Mutating a minibinder against the copper chaperone PCu(A)C

The target is PCu(A)C, a copper chaperone from Erythrobacteraceae.

Target sequence: MNFARFAGLALLAAALPLAGCTGGNAPSETSADKSETGLEVTDARLVLPAVSGNPGAVYFNVENKGDRNVAIRSASVKGASSAMMHEMAEWDGEMVMGEMGPPMLQPGDKVSFEPGGKHVMAFDLDSSLVAGGKTELTLTIAGGKSVTAEADIKGPGDER

The site consists mostly of loops, with a few strand residues. The binder, 63 residues long, meets it with two helices and their connecting loop.

Starting binder: DDDDDDEEIKEFLKLFFKRLRFEIKKLIRALKDPKGSIKQIFKYIRNIIKANKFLISFLKQLQ

Structure prediction before any mutation:
């Protein structure tokens, strides 16, 4: 049975109609109280490295609850000198970490930064960042606006 | 104002082309990979198409 090939084509066709539709006028309630970016960040946490001096890893979920397309320019972590968005990509049959292009979210889109997928590497962590504490993740979008979320600090080996 | 909108549009386009370059680089690498699969090639072609649809949606929102 070759239903797997037809299912693959159906998935492609379903994606095309959704992406190709004239949905640019989808109604979204934007009357009173919304964030400047439209982004909502949840479940943010910083996992400290097992070896002091190594970078930490930040995981979170982000959803575009606004009515505009958003492109994430950068991420930063309070108490880190710099941060970069990375993702795992498959090369030669193996998963390899590498730079990722800017995440792009249409209204209603969700992007997850989870172990084994996408993450933010946080470099040169300040010694004040200790397990059980809190820090802040900031995402900056095209245009310079940003959203800040509280991130729980986790020890190495507690990476959820 | 027009200056804020122009700057936001320019930055969005800059990030869009950065995303597009990353996806094209991945496609080229997948085409050169002797153990590369057709699934990988189609994945990056699909990602490129998705990025272009995202740009079109963004441009519609500017109207």
């Amino acid at each position: 049975m070759n239903f797997a090939r037809f299912a693959g084509l159906a998935l492609l066709a379903a994606a095309l109609p959704l992406a190709g539709c004239t949905g640019g006028n989808a109604p979204s309630e934007t009357s009173a109280d919304k964030s400047e970016t439209g982004l909502e960040v949840t479940d943010a946490r910083l996992v400290l490295p097992a070896v002091s001096g190594n970078p930490g890893a930040v995981y979170f979920n982000v959803e575009n609850k606004g009515d505009r397309n958003v492109a994430i320019r950068s991420a930063s972590v309070k108490g880190a000198s710099s941060a970069m968005m990375h993702e795992m990509a498959e090369w030669d049959g193996e998963m390899v970490m590498g730079e990722m292009g800017p995440p792009m979210l249409q209204p209603g889109d969700k992007v997850s930064f989870e172990p084994g997928g996408k993450h933010v590497m946080a470099f040169d962590l300040d010694s004040s960042l200790v397990a059980g504490g809190k820090t802040e993740l900031t995402l900056t979008i095209a245009g310079g606006k940003s959203v800040t979320a509280e991130a729980d600090i986790k020890g190495p080996g507690d990476e959820r | 104002d027009d200056d804020d909108d122009d700057e936001e549009i320019k930055e969005f386009l800059k990030l869009f082309f950065k995303r597009l370059r990353f996806e094209i680089k991945k496609l080229i690498r997948a085409l050169k990979d002797p153990k590369g699969s057709i699934k990988q090639i189609f994945k990056y072609i699909r990602n490129i198409i998705k990025a272009n649809k995202f740009l079109i949606s963004f441009l519609k929102q500017l109207q």

On the target, R68, N69 and R73 offer basic and polar groups, P102 and M104 provide nonpolar surface, and W91 lies among the acidic E87, E90 and D92.

Every structure here, like every gain, loss or neutral effect, is a computational estimate rather than a measurement. Each round mutates the binder and compares it with the template, the best design so far.

1. E11F removes a salt bridge to target R73, K26L removes one to target E87, and R46Y changes a residue with no steady contact. The variant scores far below the template. It cannot be placed reliably on the target, plausibly because two charge pairs are gone.

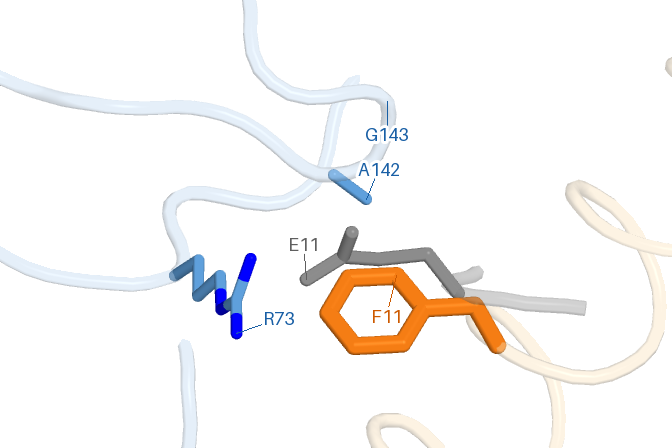
Binder mutation E11F near target R73, A142 and G143, with the old side chain gray, the new one orange and target residues blue. These views use one predicted model apiece and draw its polar contacts as dashes; a bond that most other predictions lack is treated as absent in the text.

2. A30R, D33S and S57G alter residues that respectively touch target W91, hydrogen-bond to the D92 backbone, and hydrogen-bond to N69 and Q106. The set is predicted to be damaging. No dependable binding mode emerges; lost hydrogen bonds and glycine's tendency to loosen helices may contribute.

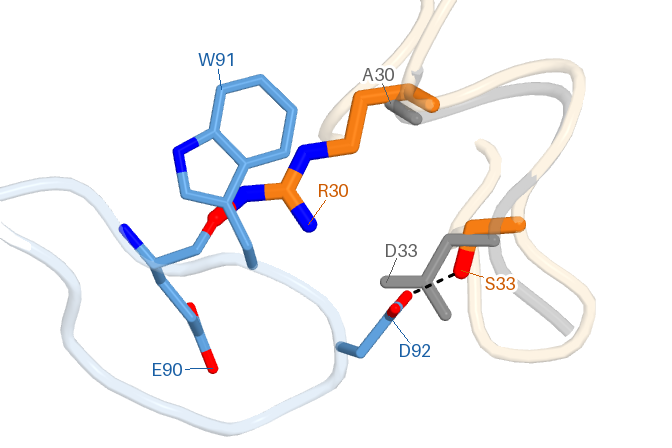
A30R and D33S with target E90, W91 and D92.

3. E8F and L15W change residues resting on target G143 and on A71, R73, P102 and A142, respectively. Q40H and S57Y change hydrogen-bond partners of target E90, N69 and Q106. This combination scores far below the template. Its placement is uncertain, perhaps because the rings need too much room.

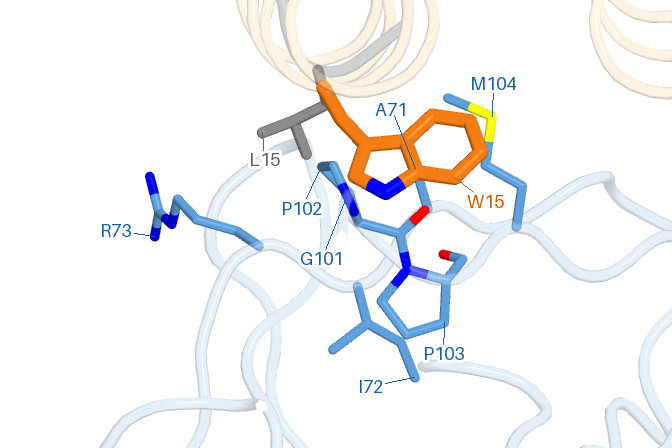
L15W, overlaid on the template's pose, with target A71, R73, P102 and M104.

4. Y44F removes a hydroxyl from a ring against target W91, and F58H changes one grazing N69. K53R and K60Q affect positions without steady contacts. Together they are predicted to be damaging. Without a trustworthy model of the complex, the cause stays open.

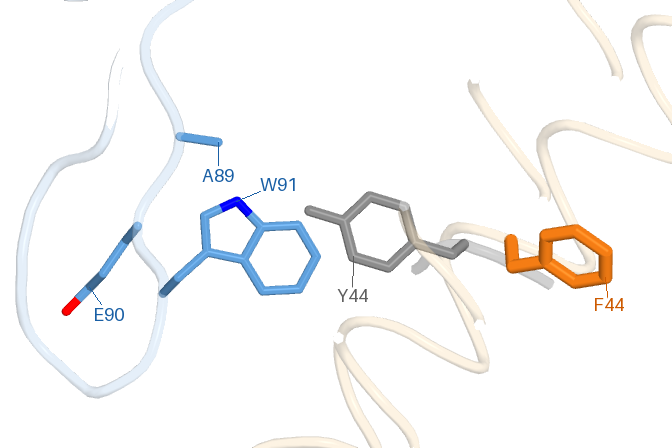
Y44F with target A89, E90 and W91.

5. L15Q replaces the leucine on target A71 and P102, and F54E the ring spanning N69, M104, L105 and Q106. S57D alters a hydrogen-bond partner of target N69, and K53T a residue with no steady partner. The result scores far below the template. No clear pose is found, possibly because two hydrophobic contacts turn polar.

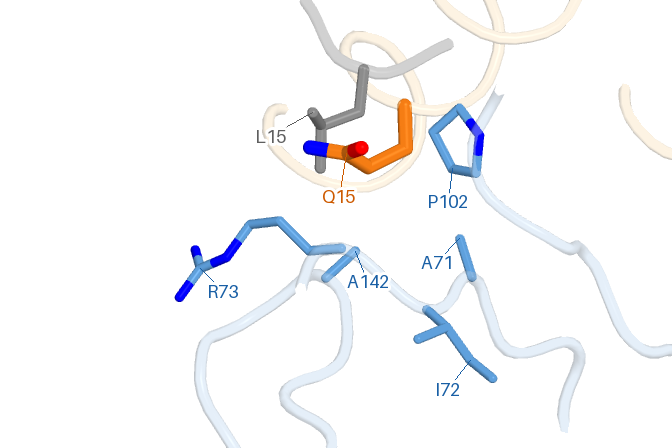
L15Q with target A71, R73, P102 and A142.

6. R29N and Y44R replace two residues lying against target W91. The pair is predicted to be strongly damaging. The binder's position is unresolved, suggesting that the indole needs the cover of one or both original side chains.

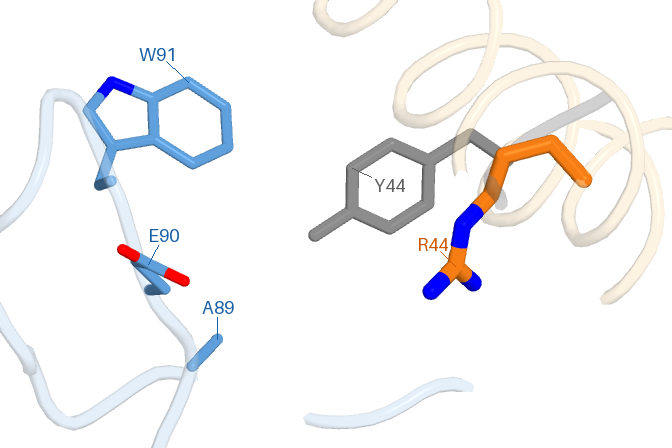
Y44R with target A89, E90 and W91.

7. E11D shortens the partner of target R73, F16Q removes a ring from M104, and Q61H changes a hydrogen-bond partner of N69. R46D reverses a charge that has no steady contact. The variant scores below the template. Its contacts cannot be assigned, though aspartate may reach the arginine less easily.

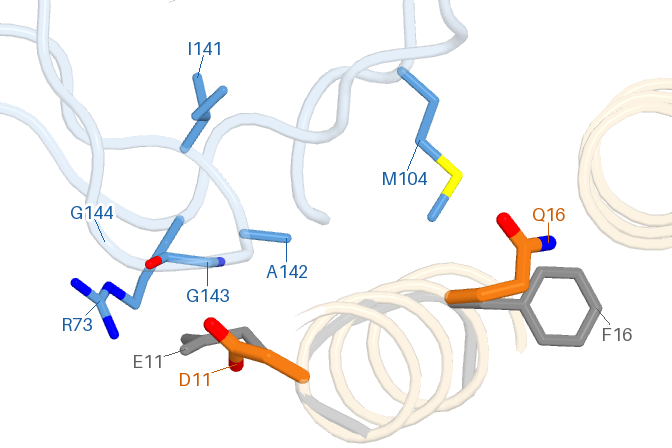
E11D and F16Q, overlaid on the template's pose, with target R73, M104, A142 and G143.

8. F12V shrinks a residue touching target N69, A71 and A142. R19Y replaces one that lies on target G101 and M104 and hydrogen-bonds to the P102 backbone. The pair scores far above the template and is carried forward. Binder Y19 covers target G101, P102 and M104, while V12 only grazes A142. A ring probably suits this glycine, proline and methionine surface, and valine may relieve crowding, but neither mutation is tested alone.

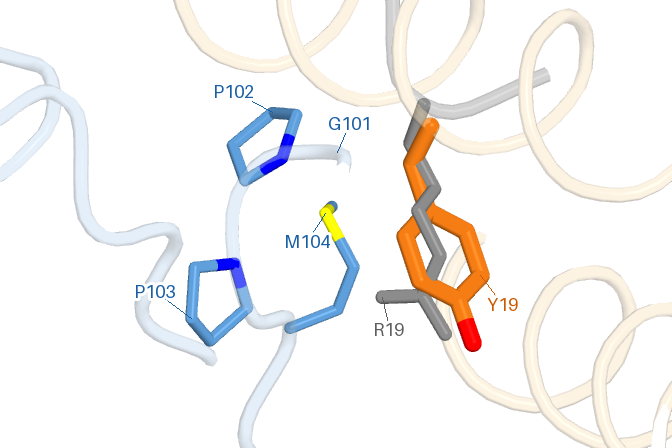
R19Y with target G101, P102, P103 and M104.

9. E8R reverses a charge beside target G143, K53I changes a residue skimming Q106, and L62V one without steady contact. These are predicted to be advantageous, and all enter the template. Binder R8 still touches target G143 but sits near the like-charged R68, while the other two positions gain no contacts. The contacts do not explain the gain.

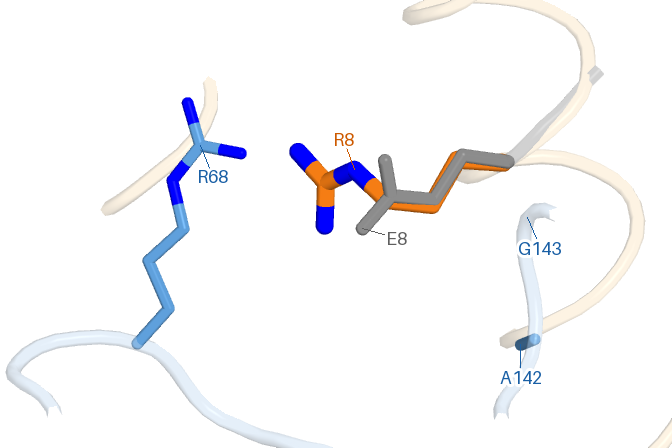
E8R with target R68, A142 and G143, the old binder overlaid on the new pose.

10. A30L enlarges a neighbor of target W91, and Q61M replaces an amide hydrogen-bonded to the backbone and side chain of N69. I38R and I48F change residues without steady contacts. The variant scores far below the template. Binder L30 still meets target W91, and M61 touches R68 and P107. The lost N69 bonds are a likely cost, although binder Q40 also loses its bond to target E90.

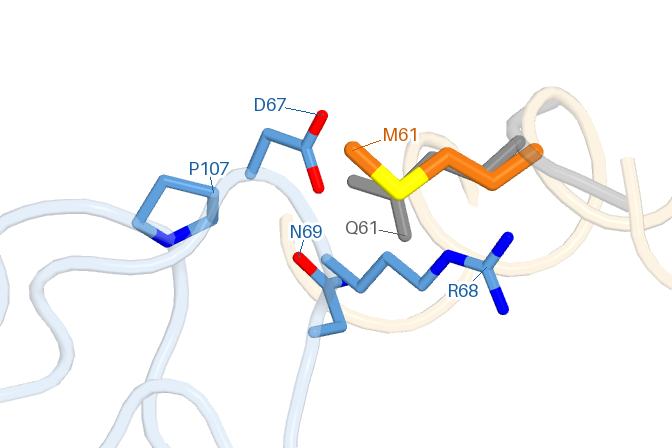
Q61M with target D67, R68, N69 and P107.

11. S57G removes hydrogen bonds to target N69 and Q106, and F58W enlarges a ring on N69. I53R changes a residue grazing target Q106, and K32R one without steady contact. The predicted effect is strongly damaging. Binder W58 stays on target N69, but G57 and R53 only brush it and Q61 loses a bond to it, again suggesting that this polar network matters.

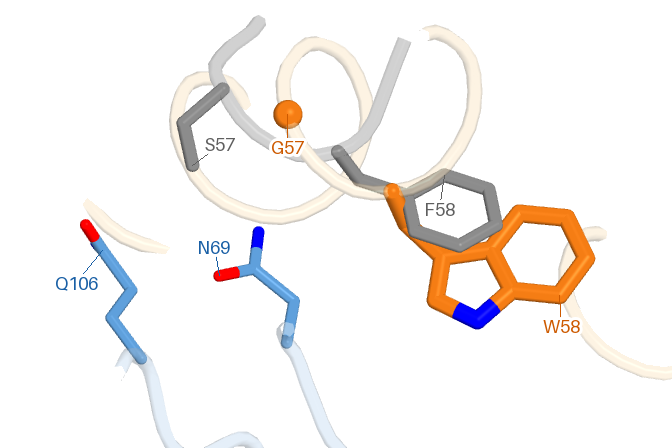
S57G and F58W with target N69 and Q106.

12. R8E restores the acid near target R68 and G143, and F22I replaces a ring across E99, M100 and G101. D5Q and L13I involve no steady contacts. The variant scores above the template and replaces it. In a shifted pose, binder E8 pairs with target R68, K43 pairs with E87, and K26 bonds to the E99 backbone, while I22 touches only E99. The new polar contacts may outweigh the reduced packing and binder S57's lost bond to target Q106.

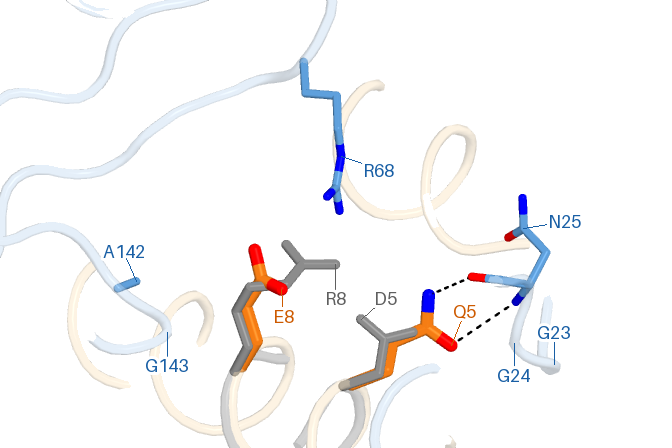
R8E and D5Q with target G23, G24, N25, R68, A142 and G143, the old binder overlaid on the new pose.

13. E8Y removes the salt bridge to target R68, and Q5Y changes a residue with no steady partner. The pair is predicted to be tolerated, scoring about level with the template, which is retained. The pose shifts, and binder Y8 rests on target A142 and G143. Packing may compensate, or the bridge may contribute little.

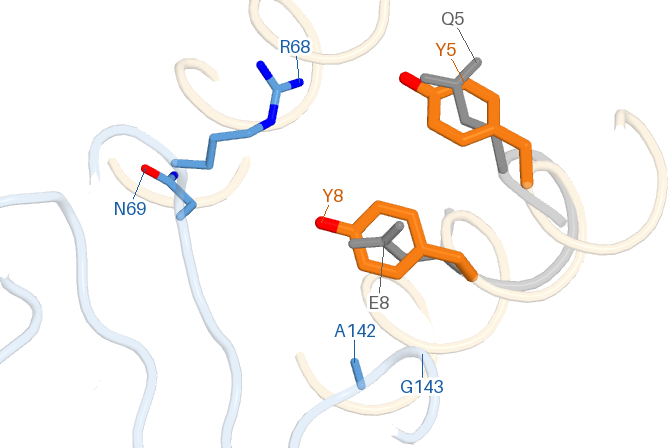
E8Y and Q5Y with target R68, N69, A142 and G143, the old binder overlaid on the new pose.

14. I22E, Y44F and I53L change residues that touch target E99, lie on W91 and skim Q106, respectively. The trio scores below the template. As the pose shifts, binder E22 meets target G101 but sits near the acidic E99, F44 leaves W91, and binder K26 and D33 lose bonds to the target backbone. Charge repulsion and the missing tyrosine hydroxyl are both plausible causes.

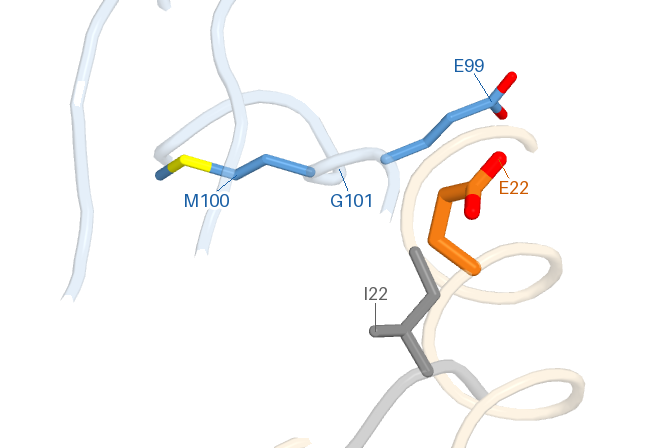
I22E with target E99, M100 and G101.

15. E11L, K35L and K43L remove salt bridges to target R73, D92 and E87, while S57Y replaces a hydrogen-bond partner of N69. This set is predicted to be severely damaging. The binder finds no convincing placement, probably reflecting the loss of so many polar anchors at once.

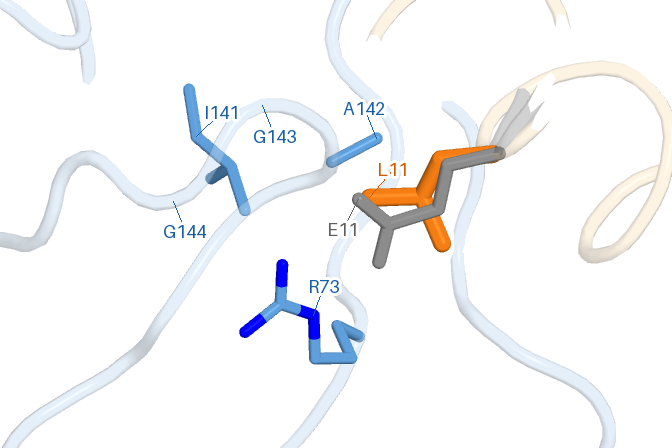
E11L, overlaid on the template's pose, with target R73, A142 and G143.

16. K18I changes a residue on target P102, K26R one engaging E87, W91 and E99, and K35F the salt-bridge partner of D92. N52T involves no steady contact. The variant scores below the template. Binder I18 and R26 keep their contacts in a shifted pose, but F35 loses target D92 and Q40 leaves W91, which may account for the decline.

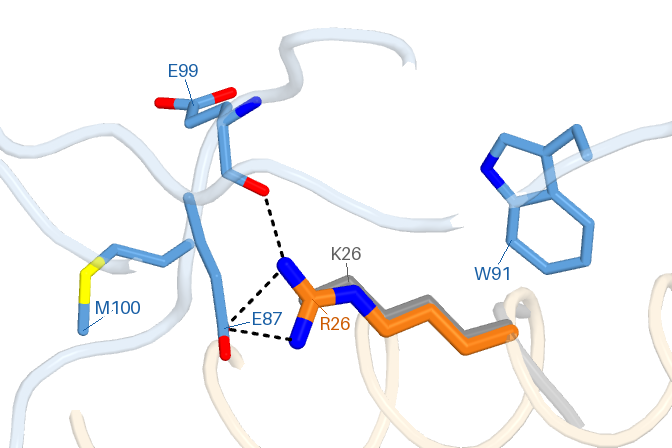
K26R with target E87, W91, E99 and M100.

The best design is the template from round 12. It carries D5Q, F12V, L13I, R19Y, F22I, K53I and L62V, scores far above the start, and has a confidently predicted interface.

Final binder: DDDDQDEEIKEVIKLFFKYLRIEIKKLIRALKDPKGSIKQIFKYIRNIIKANIFLISFLKQVQ

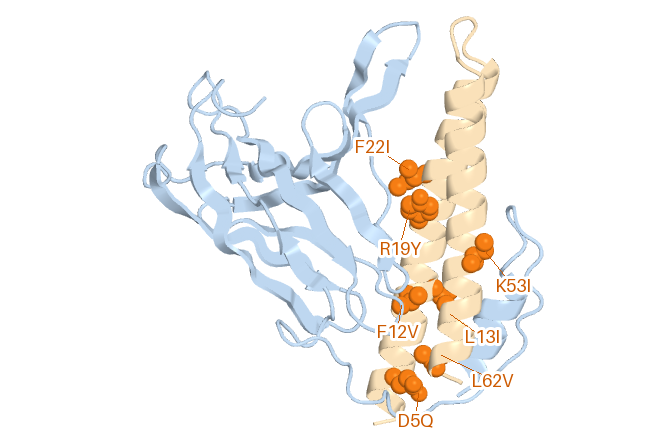
The final complex, with the target pale blue, the binder pale orange and side chains that differ from the start as orange spheres.

The predictions favor a binder with a hydrophobic center: L15, Y19 and F54 over target A71, P102 and M104, with modest aliphatic residues at binder positions 12 and 22. Around target W91, they favor cover from binder K26, R29, A30 and Y44.

They also favor complementary charges, with binder E11 facing target R73, K26 and K43 facing E87, and K35 facing D92. Target N69 appears best served by hydrogen bonds from binder S57 and Q61, while binder position 8 accepts varied chemistry. Because the mutations come in groups, these individual roles are inferences. The predictions argue against swapping these salt-bridge partners for hydrophobic residues, placing an acid beside target E99, making the center polar, or stripping hydrogen bonds from target N69.